# Mutating a nanobody against a HicA family toxin

The target is an addiction module toxin of the HicA family.

Target sequence: MPPRLTVREVIRLLEADGWYLVATKGSHRQYKHRVKAGRVTVAGKPSEEVAPGTLNSILKQSGLKE

Starting nanobody, numbered sequentially along the chain: QVQLVESGGGLVQAGGSLRLSCAASGSRVSLIDMGWYRQAPGKQRELVAAIFSSGSTIYADSVKGRFTLSRDNAKNTVYLQMNSLKPEDTAVYYCNVTDPRSYWGQGTQVTVSS

A model of the two together, with the target as the first chain:
């Protein structure tokens, strides 16, 4: 089964990895990391599931997936 | 407050197995999001596997099919079963809980010799 994570669960993974919130515009939350380059954006209500393609992109951008 | 104690690390030959334990206090493991991370010398800490209160799990690509997460609610403990271990799995393994704050254990050393 492919993983199914909610917005809240994705945010918790990012925070555990050291990503922190730097901006919110609408429902879009932008995260940065003190040593990893780039930004990661997580959108949607906390209880909503993140689409599989979006989840994969977030995991790759954050370095949680290779 | 949540306190986490890791155990089960050690030295093992390539191809071998270890089971890591993360015993929690101050929260129930069935109700929180828990993860295992590892850090090898000179490398950034990386996610190994996570289990969420929803029951969803995620595994790093490098460990899929070899590592398995499980929970024992009676012992309030999360396990990471590590099979088919490789030298590149050598690292300090950390247990993490996020709810709502992030808590980390002290880490347990896993060394896989060729």
């Amino acid at each position: 089964m492919p993983p199914r994570l909610t917005v809240r669960e994705v945010i918790r993974l990012l925070e555990a990895d050291g990503w922190y919130l730097v901006a919110t515009k609408g429902s879009h939350r932008q995260y940065k990391h003190r040593v990893k380059a780039g930004r990661v954006t997580v959108a949607g209500k906390p209880s909503e599931e993140v689409a599989p393609g979006t989840l994969n992109s977030i995991l790759k951008q954050s370095g949680l997936k290779e | 407050q949540v306190q986490l104690v890791e155990s089960g690390g050690g030295l093992v030959q390539a191809g071998g197995s270890l089971r890591l334990s993360c015993a929690a206090s101050g929260s129930r493991v069935s109700l929180i999001d828990m993860g295992w991370y590892r850090q090898a010398p000179g490398k950034q800490r990386e996610l190994v596997a996570a289990i969420f209160s929803s029951g969803s799990t995620i595994y790093a690509d490098s460990v899929k099919g070899r590592f398995t997460l499980s929970r024992d609610n009676a012992k309030n403990t999360v396990y990471l079963q590590m099979n088919s271990l490789k030298p590149e799995d050598t690292a300090v393994y950390y247990c993490n809980v996020t709810d709502p704050r992030s808590y980390w254990g002290q880490g347990t050393q896993v060394t896989v010799s060729s």

Every structure and outcome here is a computational prediction, and none comes from an experiment.

Trial 1. In the binder's CDR2 loop, Phe52 rests against target Leu5, Glu9 and Leu13, while Pro100 in CDR3 has no lasting contact. Does the binder bind better with F52P and P100K? Result: No, predicted binding is worse, and the starting sequence remains the working design. The variant has no reliable placement on the target. Losing the aromatic ring is a plausible cause, but this trial cannot separate the two mutations.

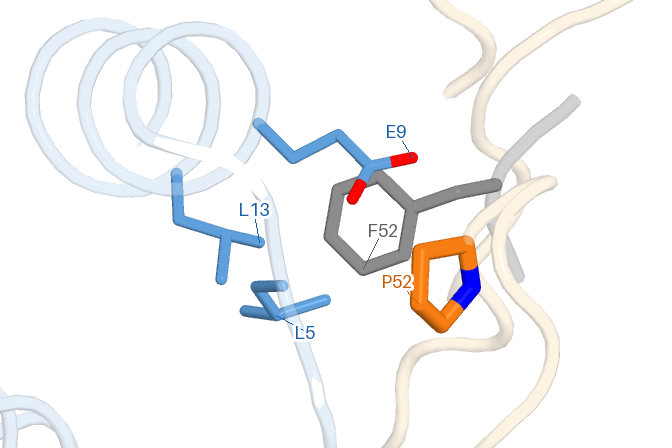
F52P beside target Leu5, Glu9 and Leu13, with the old side chain in gray, the new one in orange and target residues in blue. The close-ups each come from a single predicted structure, whose polar contacts are dashed; the text follows the consensus of the predictions, so the two can differ.

Trial 2. P100W alone puts a large aromatic group in place of binder Pro100, which has no steady partner on the target. What is the expected outcome? Result: Binding is likely impaired relative to the working design, and the mutation is dropped. No dependable bound arrangement emerges. Since proline had no contact to lose, the cost may come from tryptophan's bulk or its effect on the loop's shape.

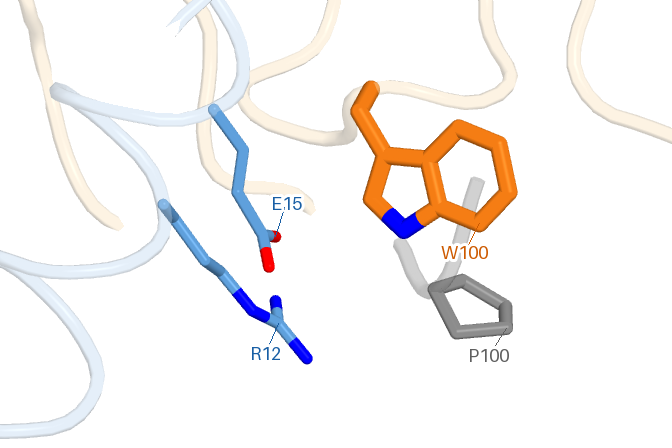
P100W laid onto the working design's pose, with target Arg12 and Glu15.

Trial 3. Binder Leu31 lies in CDR1 and makes no consistent contact with the target. Does L31S help, hurt or make no difference? Result: It is predicted to be neutral, and the working design stays as it is. Serine finds no partner either, which probably explains why trading a hydrophobic side chain for a small polar one matters so little.

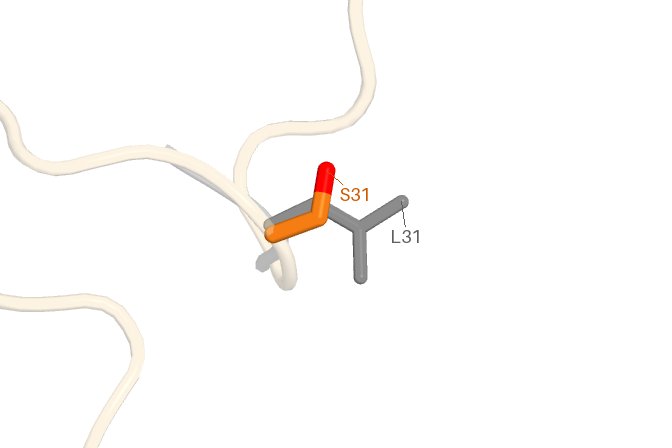
L31S, with no target residue near enough to be drawn.

Trial 4. F52P removes the binder ring that covers target Leu5, Glu9 and Leu13, and S102W enlarges a CDR3 serine that has no stable contact. What does the pair do to complex formation? Result: Complex formation is predicted to be strongly disfavoured, and neither mutation is kept. The binder cannot be placed with confidence. Lost packing at position 52 and crowding at position 102 are both possible reasons.

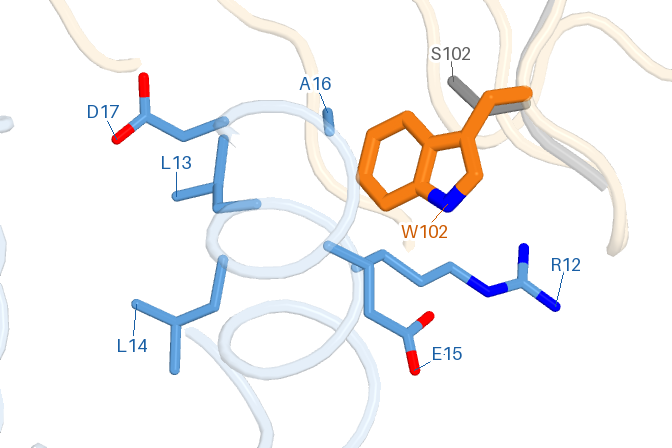
S102W laid onto the working design's pose, with target residues Arg12 through Asp17.

Trial 5. P100R brings a long, positively charged side chain to the binder's CDR3, where proline does not engage the target. Would you expect it to help? Result: No, predicted engagement seems unaffected, so Pro100 stays. Arginine makes no steady contact, and although binder Asp33 no longer sits near the like charge of target Glu9, that brings no clear benefit. Proline itself appears dispensable here, so the trouble with tryptophan probably lay in its own side chain.

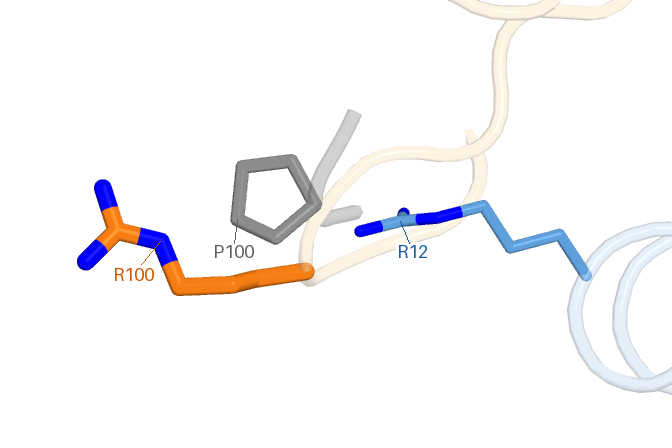
P100R with target Arg12.

Trial 6. Binder Ser56 in CDR2 hydrogen bonds to the backbone of target Arg4, and binder Asp99 in CDR3 forms a salt bridge with target Arg12. Does the binder bind better with S56T and D99N? Result: No, predicted binding is about the same, and the pair is set aside. Thr56 now leans on target Leu5, Asn99 touches target Arg12 without a salt bridge, and binder Thr98 gains contact with target Ala16. The new packing may offset the lost polar bonds, or those bonds may have contributed little.

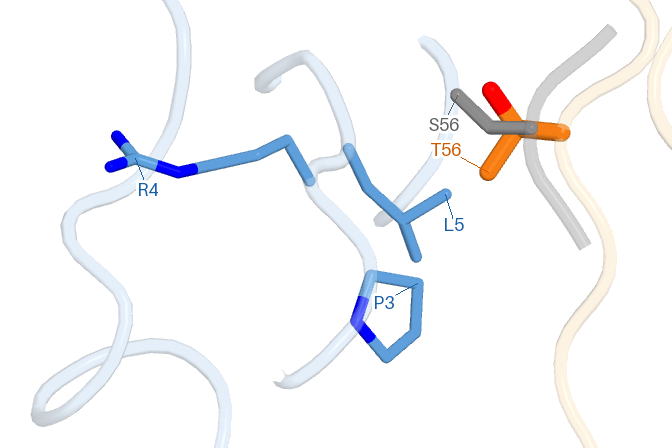
S56T with target Pro3, Arg4 and Leu5.

Trial 7. Binder Ile58 in CDR2 sits against Leu13 and Leu59, both in target helices. What outcome should we expect from I58Y? Result: Binding is likely much improved, and this variant becomes the working design. Tyr58 reaches target Pro3, Leu55 and Leu59, and the binder shifts. In its framework, Tyr37 moves from target Ala16 to Leu64, Arg45 forms a salt bridge with target Asp17, and Leu47 makes a backbone-to-backbone hydrogen bond with target Leu64. Binder Asp33 moves clear of target Glu9, while binder Ser56 loses its bond to target Arg4. A broad ring probably suits this leucine-rich surface better than isoleucine does, though the rearranged contacts may share in the gain.

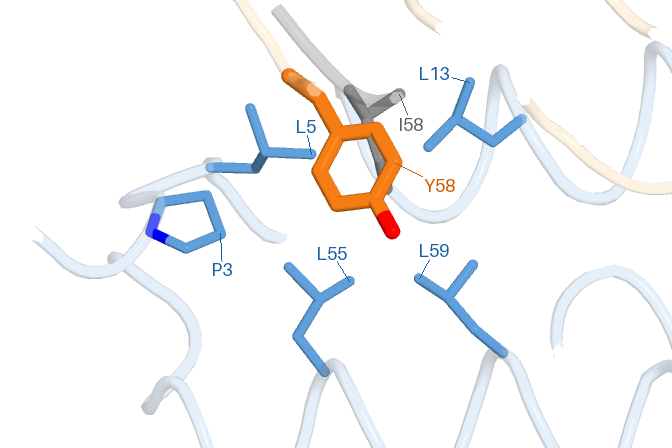
I58Y with target Pro3, Leu5, Leu13, Leu55 and Leu59.

Trial 8. Binder Ser54 in CDR2 hydrogen bonds to target Glu9, and S54R offers that glutamate an opposite charge. Is this helpful, harmful or neutral? Result: It is predicted to hurt badly, and Ser54 stays. No trustworthy complex is modelled. Arginine may simply be too long for a place where serine already reaches the glutamate.

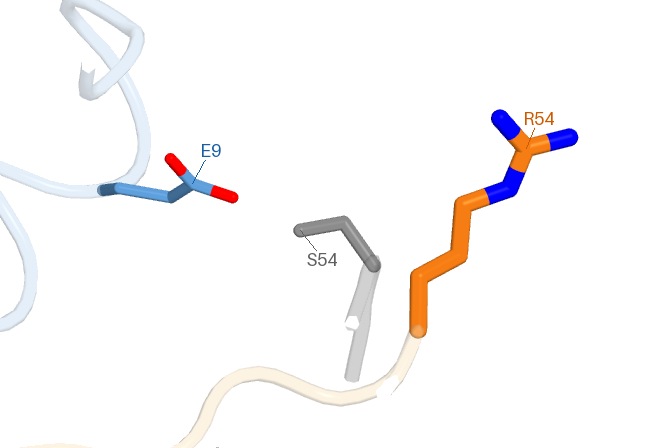
S54R laid onto the working design's pose, with target Glu9.

Trial 9. Binder Phe52 covers target Leu5, Glu9 and Leu13, while binder Ser56 now only grazes target Arg4, Leu5 and Glu9. How do F52L and S56A affect complex formation? Result: It is predicted to be strongly disfavoured, and both mutations are discarded. The variant finds no convincing position on the target. Leucine keeps the hydrophobic character but may not replace the flat face of phenylalanine, although a cost from S56A cannot be excluded.

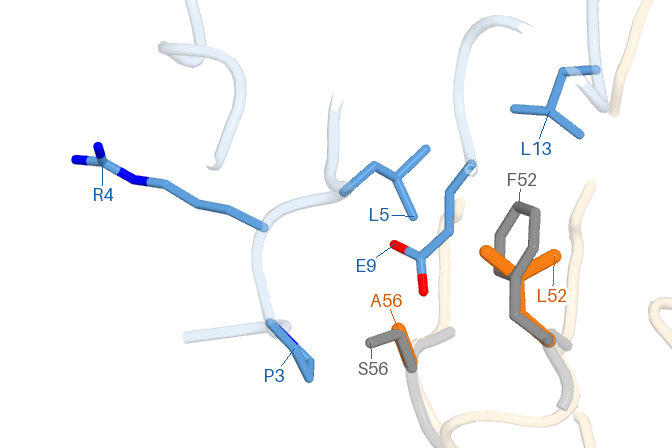
F52L and S56A with target Pro3, Arg4, Leu5, Glu9 and Leu13.

Trial 10. Binder Asp33 in CDR1 makes a salt bridge with target Arg12, and binder Ser54 bonds to target Glu9. Would you expect D33G and S54G to help the binder engage? Result: No, they are predicted to hinder engagement and are not kept. Neither glycine holds a contact. Binder Ser56 takes over the hydrogen bond to Glu9, but binder Ser102 loses one it had been making to the backbone of target Ala16. The missing polar contacts, and perhaps looser loops, could explain the decline, which cannot be assigned to either mutation alone.

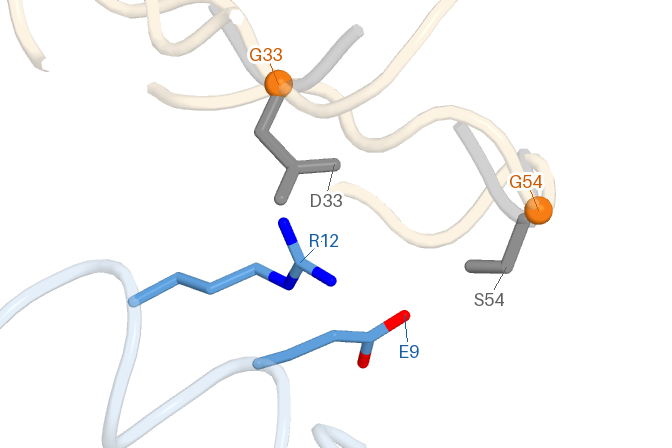
D33G and S54G with target Glu9 and Arg12.

Trial 11. S54A removes just the hydroxyl through which binder Ser54 bonds to target Glu9. Does the binder bind better without it? Result: No, predicted binding is far worse, and serine is retained. The binder adopts a different pose, with Ala54 against target Lys65. This suggests that the hydrogen bond helps to hold the present working design in place.

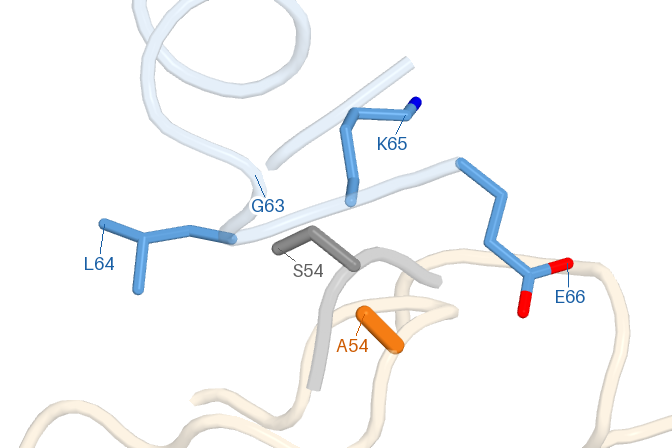
S54A, with the old binder laid onto the new pose, beside target Gly63, Leu64, Lys65 and Glu66.

Trial 12. Binder Ser56 lightly brushes target Arg4, Leu5 and Glu9. What is the expected outcome of S56K, which adds length and positive charge? Result: Binding is likely much impaired, and the working design is unchanged. Lys56 lies along target Glu9, forms a salt bridge with it and hydrogen bonds to the backbone of target Arg4. Binder Tyr37 and Arg45 also gain bonds to the target backbone, at Leu13 and Asp17 respectively. However, binder Ser54 loses its bond to Glu9, and binder Ser102 its bond to target Ala16. Displacing Ser54 may matter, but the contacts do not readily explain so large a fall.

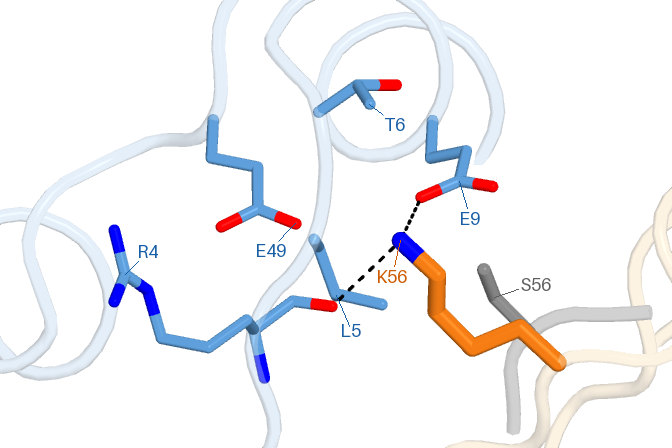
S56K with target Arg4, Leu5, Thr6, Glu9 and Glu49.

Trial 13. Binder Leu31 still has no steady contact, and Thr98 in CDR3 only just reaches target Arg12 and Ala16. Do L31S and T98L together help, hurt or change nothing? Result: They are predicted to help, and both enter the working design. Ser31 remains unengaged, while Leu98 settles against Arg12 and Ala16. The pose shifts, so that binder Asp33 adds a salbridge partner in target Arg8, and binder Tyr58 meets target Leu13 and bonds to the backbone of target Leu64. Binder Tyr37, Arg45 and Leu47 give up contacts with target Leu64, Asp17 and Leu13, respectively. Because L31S alone was neutral on the starting design, T98L is the likelier contributor, perhaps by covering the alanine and the nonpolar stem of the arginine.

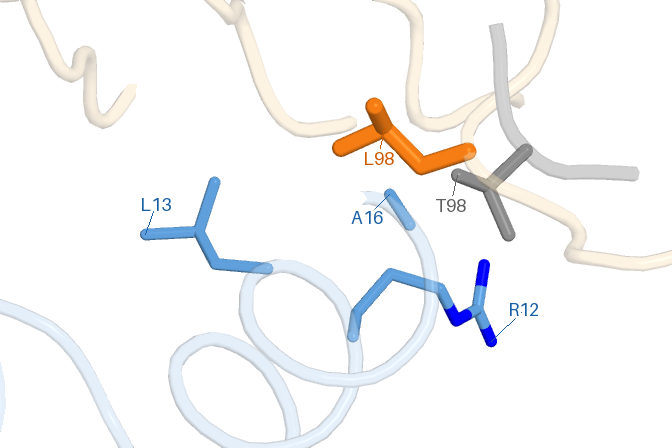
T98L with target Arg12, Leu13 and Ala16.

Trial 14. Binder Tyr58 now touches target Leu13 and Leu64 and hydrogen bonds to the latter's backbone. What does Y58W do to complex formation? Result: Complex formation is predicted to be favoured, and Trp58 is carried forward. It gives up the hydrogen bond but contacts target Leu59 as well as Leu13 and Leu64. Wider coverage of these leucines seems to be worth more than the polar bond.

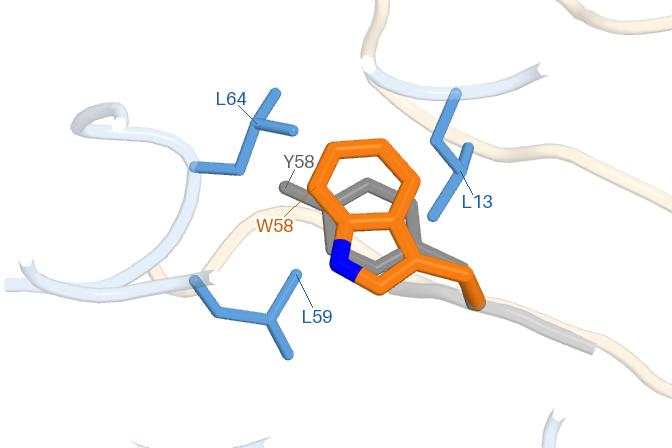
Y58W with target Leu13, Leu59 and Leu64.

Trial 15. Binder Phe52 now lies across target Leu5, Glu9, Arg12 and Leu13. Would you expect F52K, which puts a positive charge near Glu9, to help? Result: No, it is expected to hinder engagement severely, and Phe52 stays. There is no reliable bound structure to inspect. Lysine probably covers the leucines poorly, and any attraction to Glu9 may be countered by nearby Arg12.

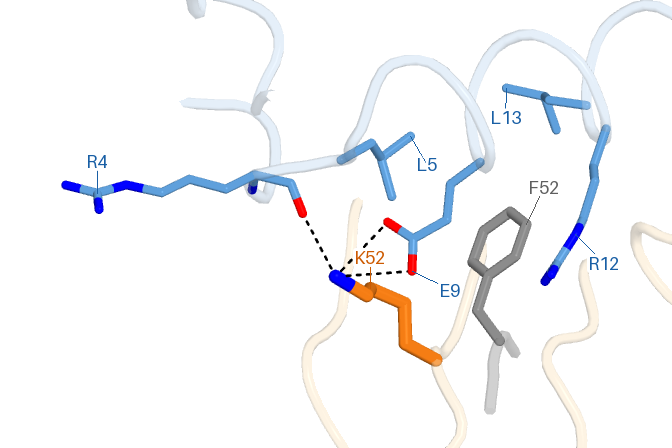
F52K with target Arg4, Leu5, Glu9, Arg12 and Leu13.

Trial 16. Binder Ser54 still hydrogen bonds to target Glu9, but the working design has gained Ser31, Leu98 and Trp58 since trial 11. Does it bind better with S54A? Result: No, predicted binding is about the same, and Ser54 is kept. Ala54 scarcely reaches Glu9, while binder Ser56, which had regained its bond to the backbone of target Arg4, switches to the glutamate. That substitute bond and firmer packing elsewhere may explain why a once costly mutation is now tolerated.

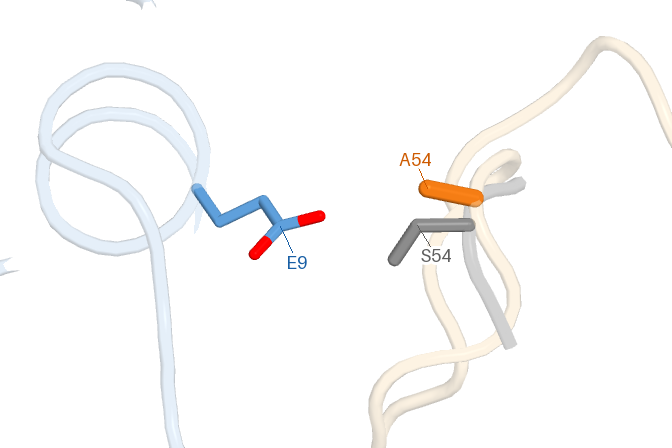
S54A with target Glu9.

Trial 17. Binder Asp33 forms salt bridges with target Arg8 and Arg12, which lie a turn apart on a helix. What outcome should we expect from D33P? Result: Binding is likely impaired relative to the working design, so Asp33 remains. Proline makes only glancing contact with Arg12. The lost charge pairing is the most direct explanation, though proline may also strain the backbone.

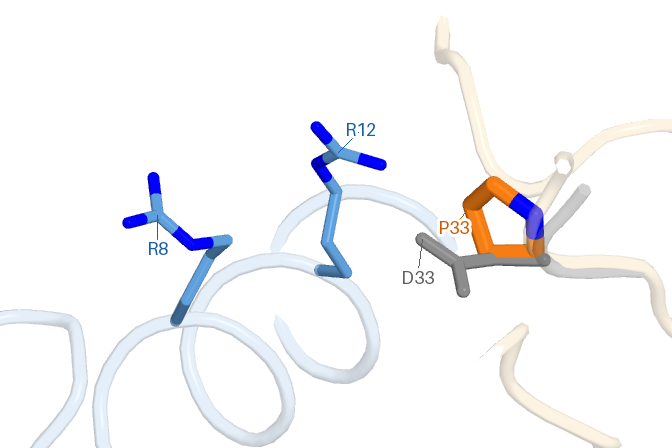
D33P with target Arg8 and Arg12.

Trial 18. Binder Leu98 rests on target Arg12 and Ala16. Is L98Y helpful, harmful or neutral? Result: It is predicted to be neutral, and leucine stays. Tyr98 keeps both contacts and adds a backbone hydrogen bond with Arg12. Binder Tyr37 and Leu47 close in on target Ala16, with Tyr37 also bonding to its backbone, while binder Ser56 loses its bond to target Arg4. Leucine may already supply most of the useful packing, leaving little for the added contacts to improve.

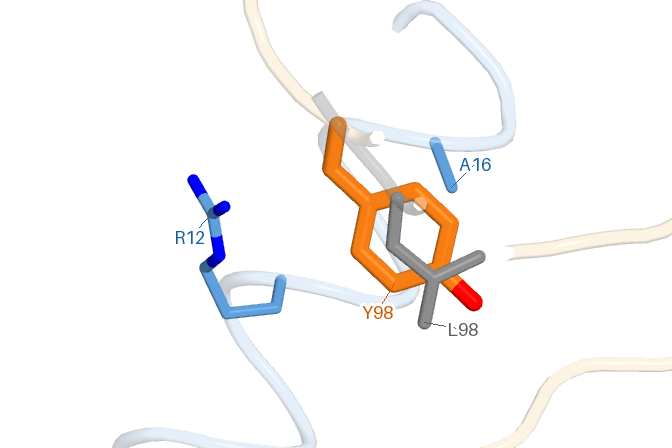
L98Y with target Arg12 and Ala16.

Trial 19. F52P, this time alone, replaces the binder ring that spans target Leu5, Glu9, Arg12 and Leu13. What happens to complex formation? Result: It is predicted to be strongly disfavoured, and Phe52 is retained. The binder has no well-defined position on the target. With no companion mutation, the loss belongs to position 52, probably because proline covers little of this surface and may distort CDR2.

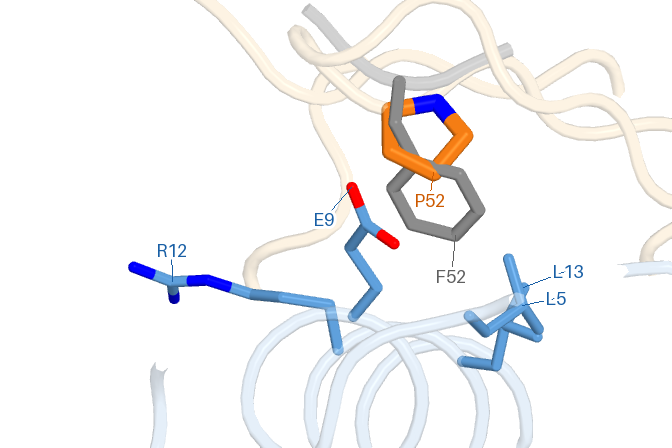
F52P with target Leu5, Glu9, Arg12 and Leu13.

The best design overall is the working design from trial 14, which carries L31S, I58W and T98L relative to the start. It is predicted to bind far better than the starting nanobody, and its interface is modelled with confidence.

Final sequence: QVQLVESGGGLVQAGGSLRLSCAASGSRVSSIDMGWYRQAPGKQRELVAAIFSSGSTWYADSVKGRFTLSRDNAKNTVYLQMNSLKPEDTAVYYCNVLDPRSYWGQGTQVTVSS

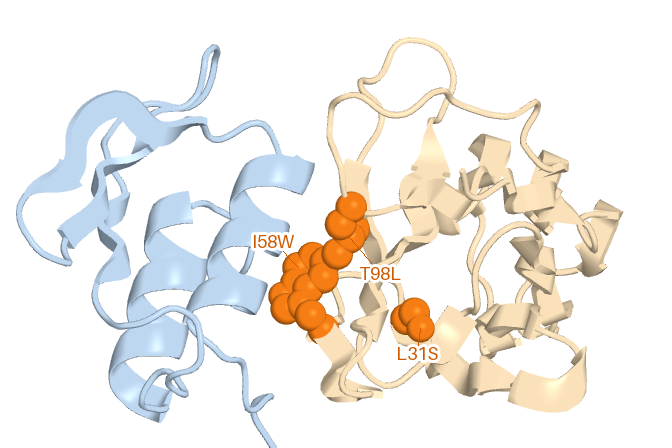
The whole final complex, with the target in pale blue, the binder in pale orange and the side chains that differ from the start as orange spheres.

So what does this target want from a binder? The predictions favour aromatic side chains in CDR2 against its leucines. Binder Phe52 covers target Leu5, Glu9, Arg12 and Leu13, and every variant that replaces it fares worse. At binder position 58, tyrosine improves on isoleucine, and tryptophan, lying against target Leu13, Leu59 and Leu64, later improves on tyrosine. Position 98 in CDR3 appears to need enough bulk to cover target Arg12 and Ala16, with leucine and tyrosine serving about equally.

Around this packing, the predictions favour short polar side chains: binder Asp33 to pair with target Arg8 and Arg12, and a serine at binder position 54 to bond to target Glu9, a job that Ser56 can apparently take over in the final design. In the framework, binder Asp61 touches target Lys65 and bonds to the backbone of target Glu66, though no trial tests its importance. Binder positions 31 and 100 make no steady contact and show no gain when changed alone.

The predictions argue against proline or lysine at binder position 52, proline at 33 and tryptophan at 100. They also argue against reaching for target Glu9 with arginine at 54 or lysine at 56, where even a new salt bridge can come with much weaker predicted binding.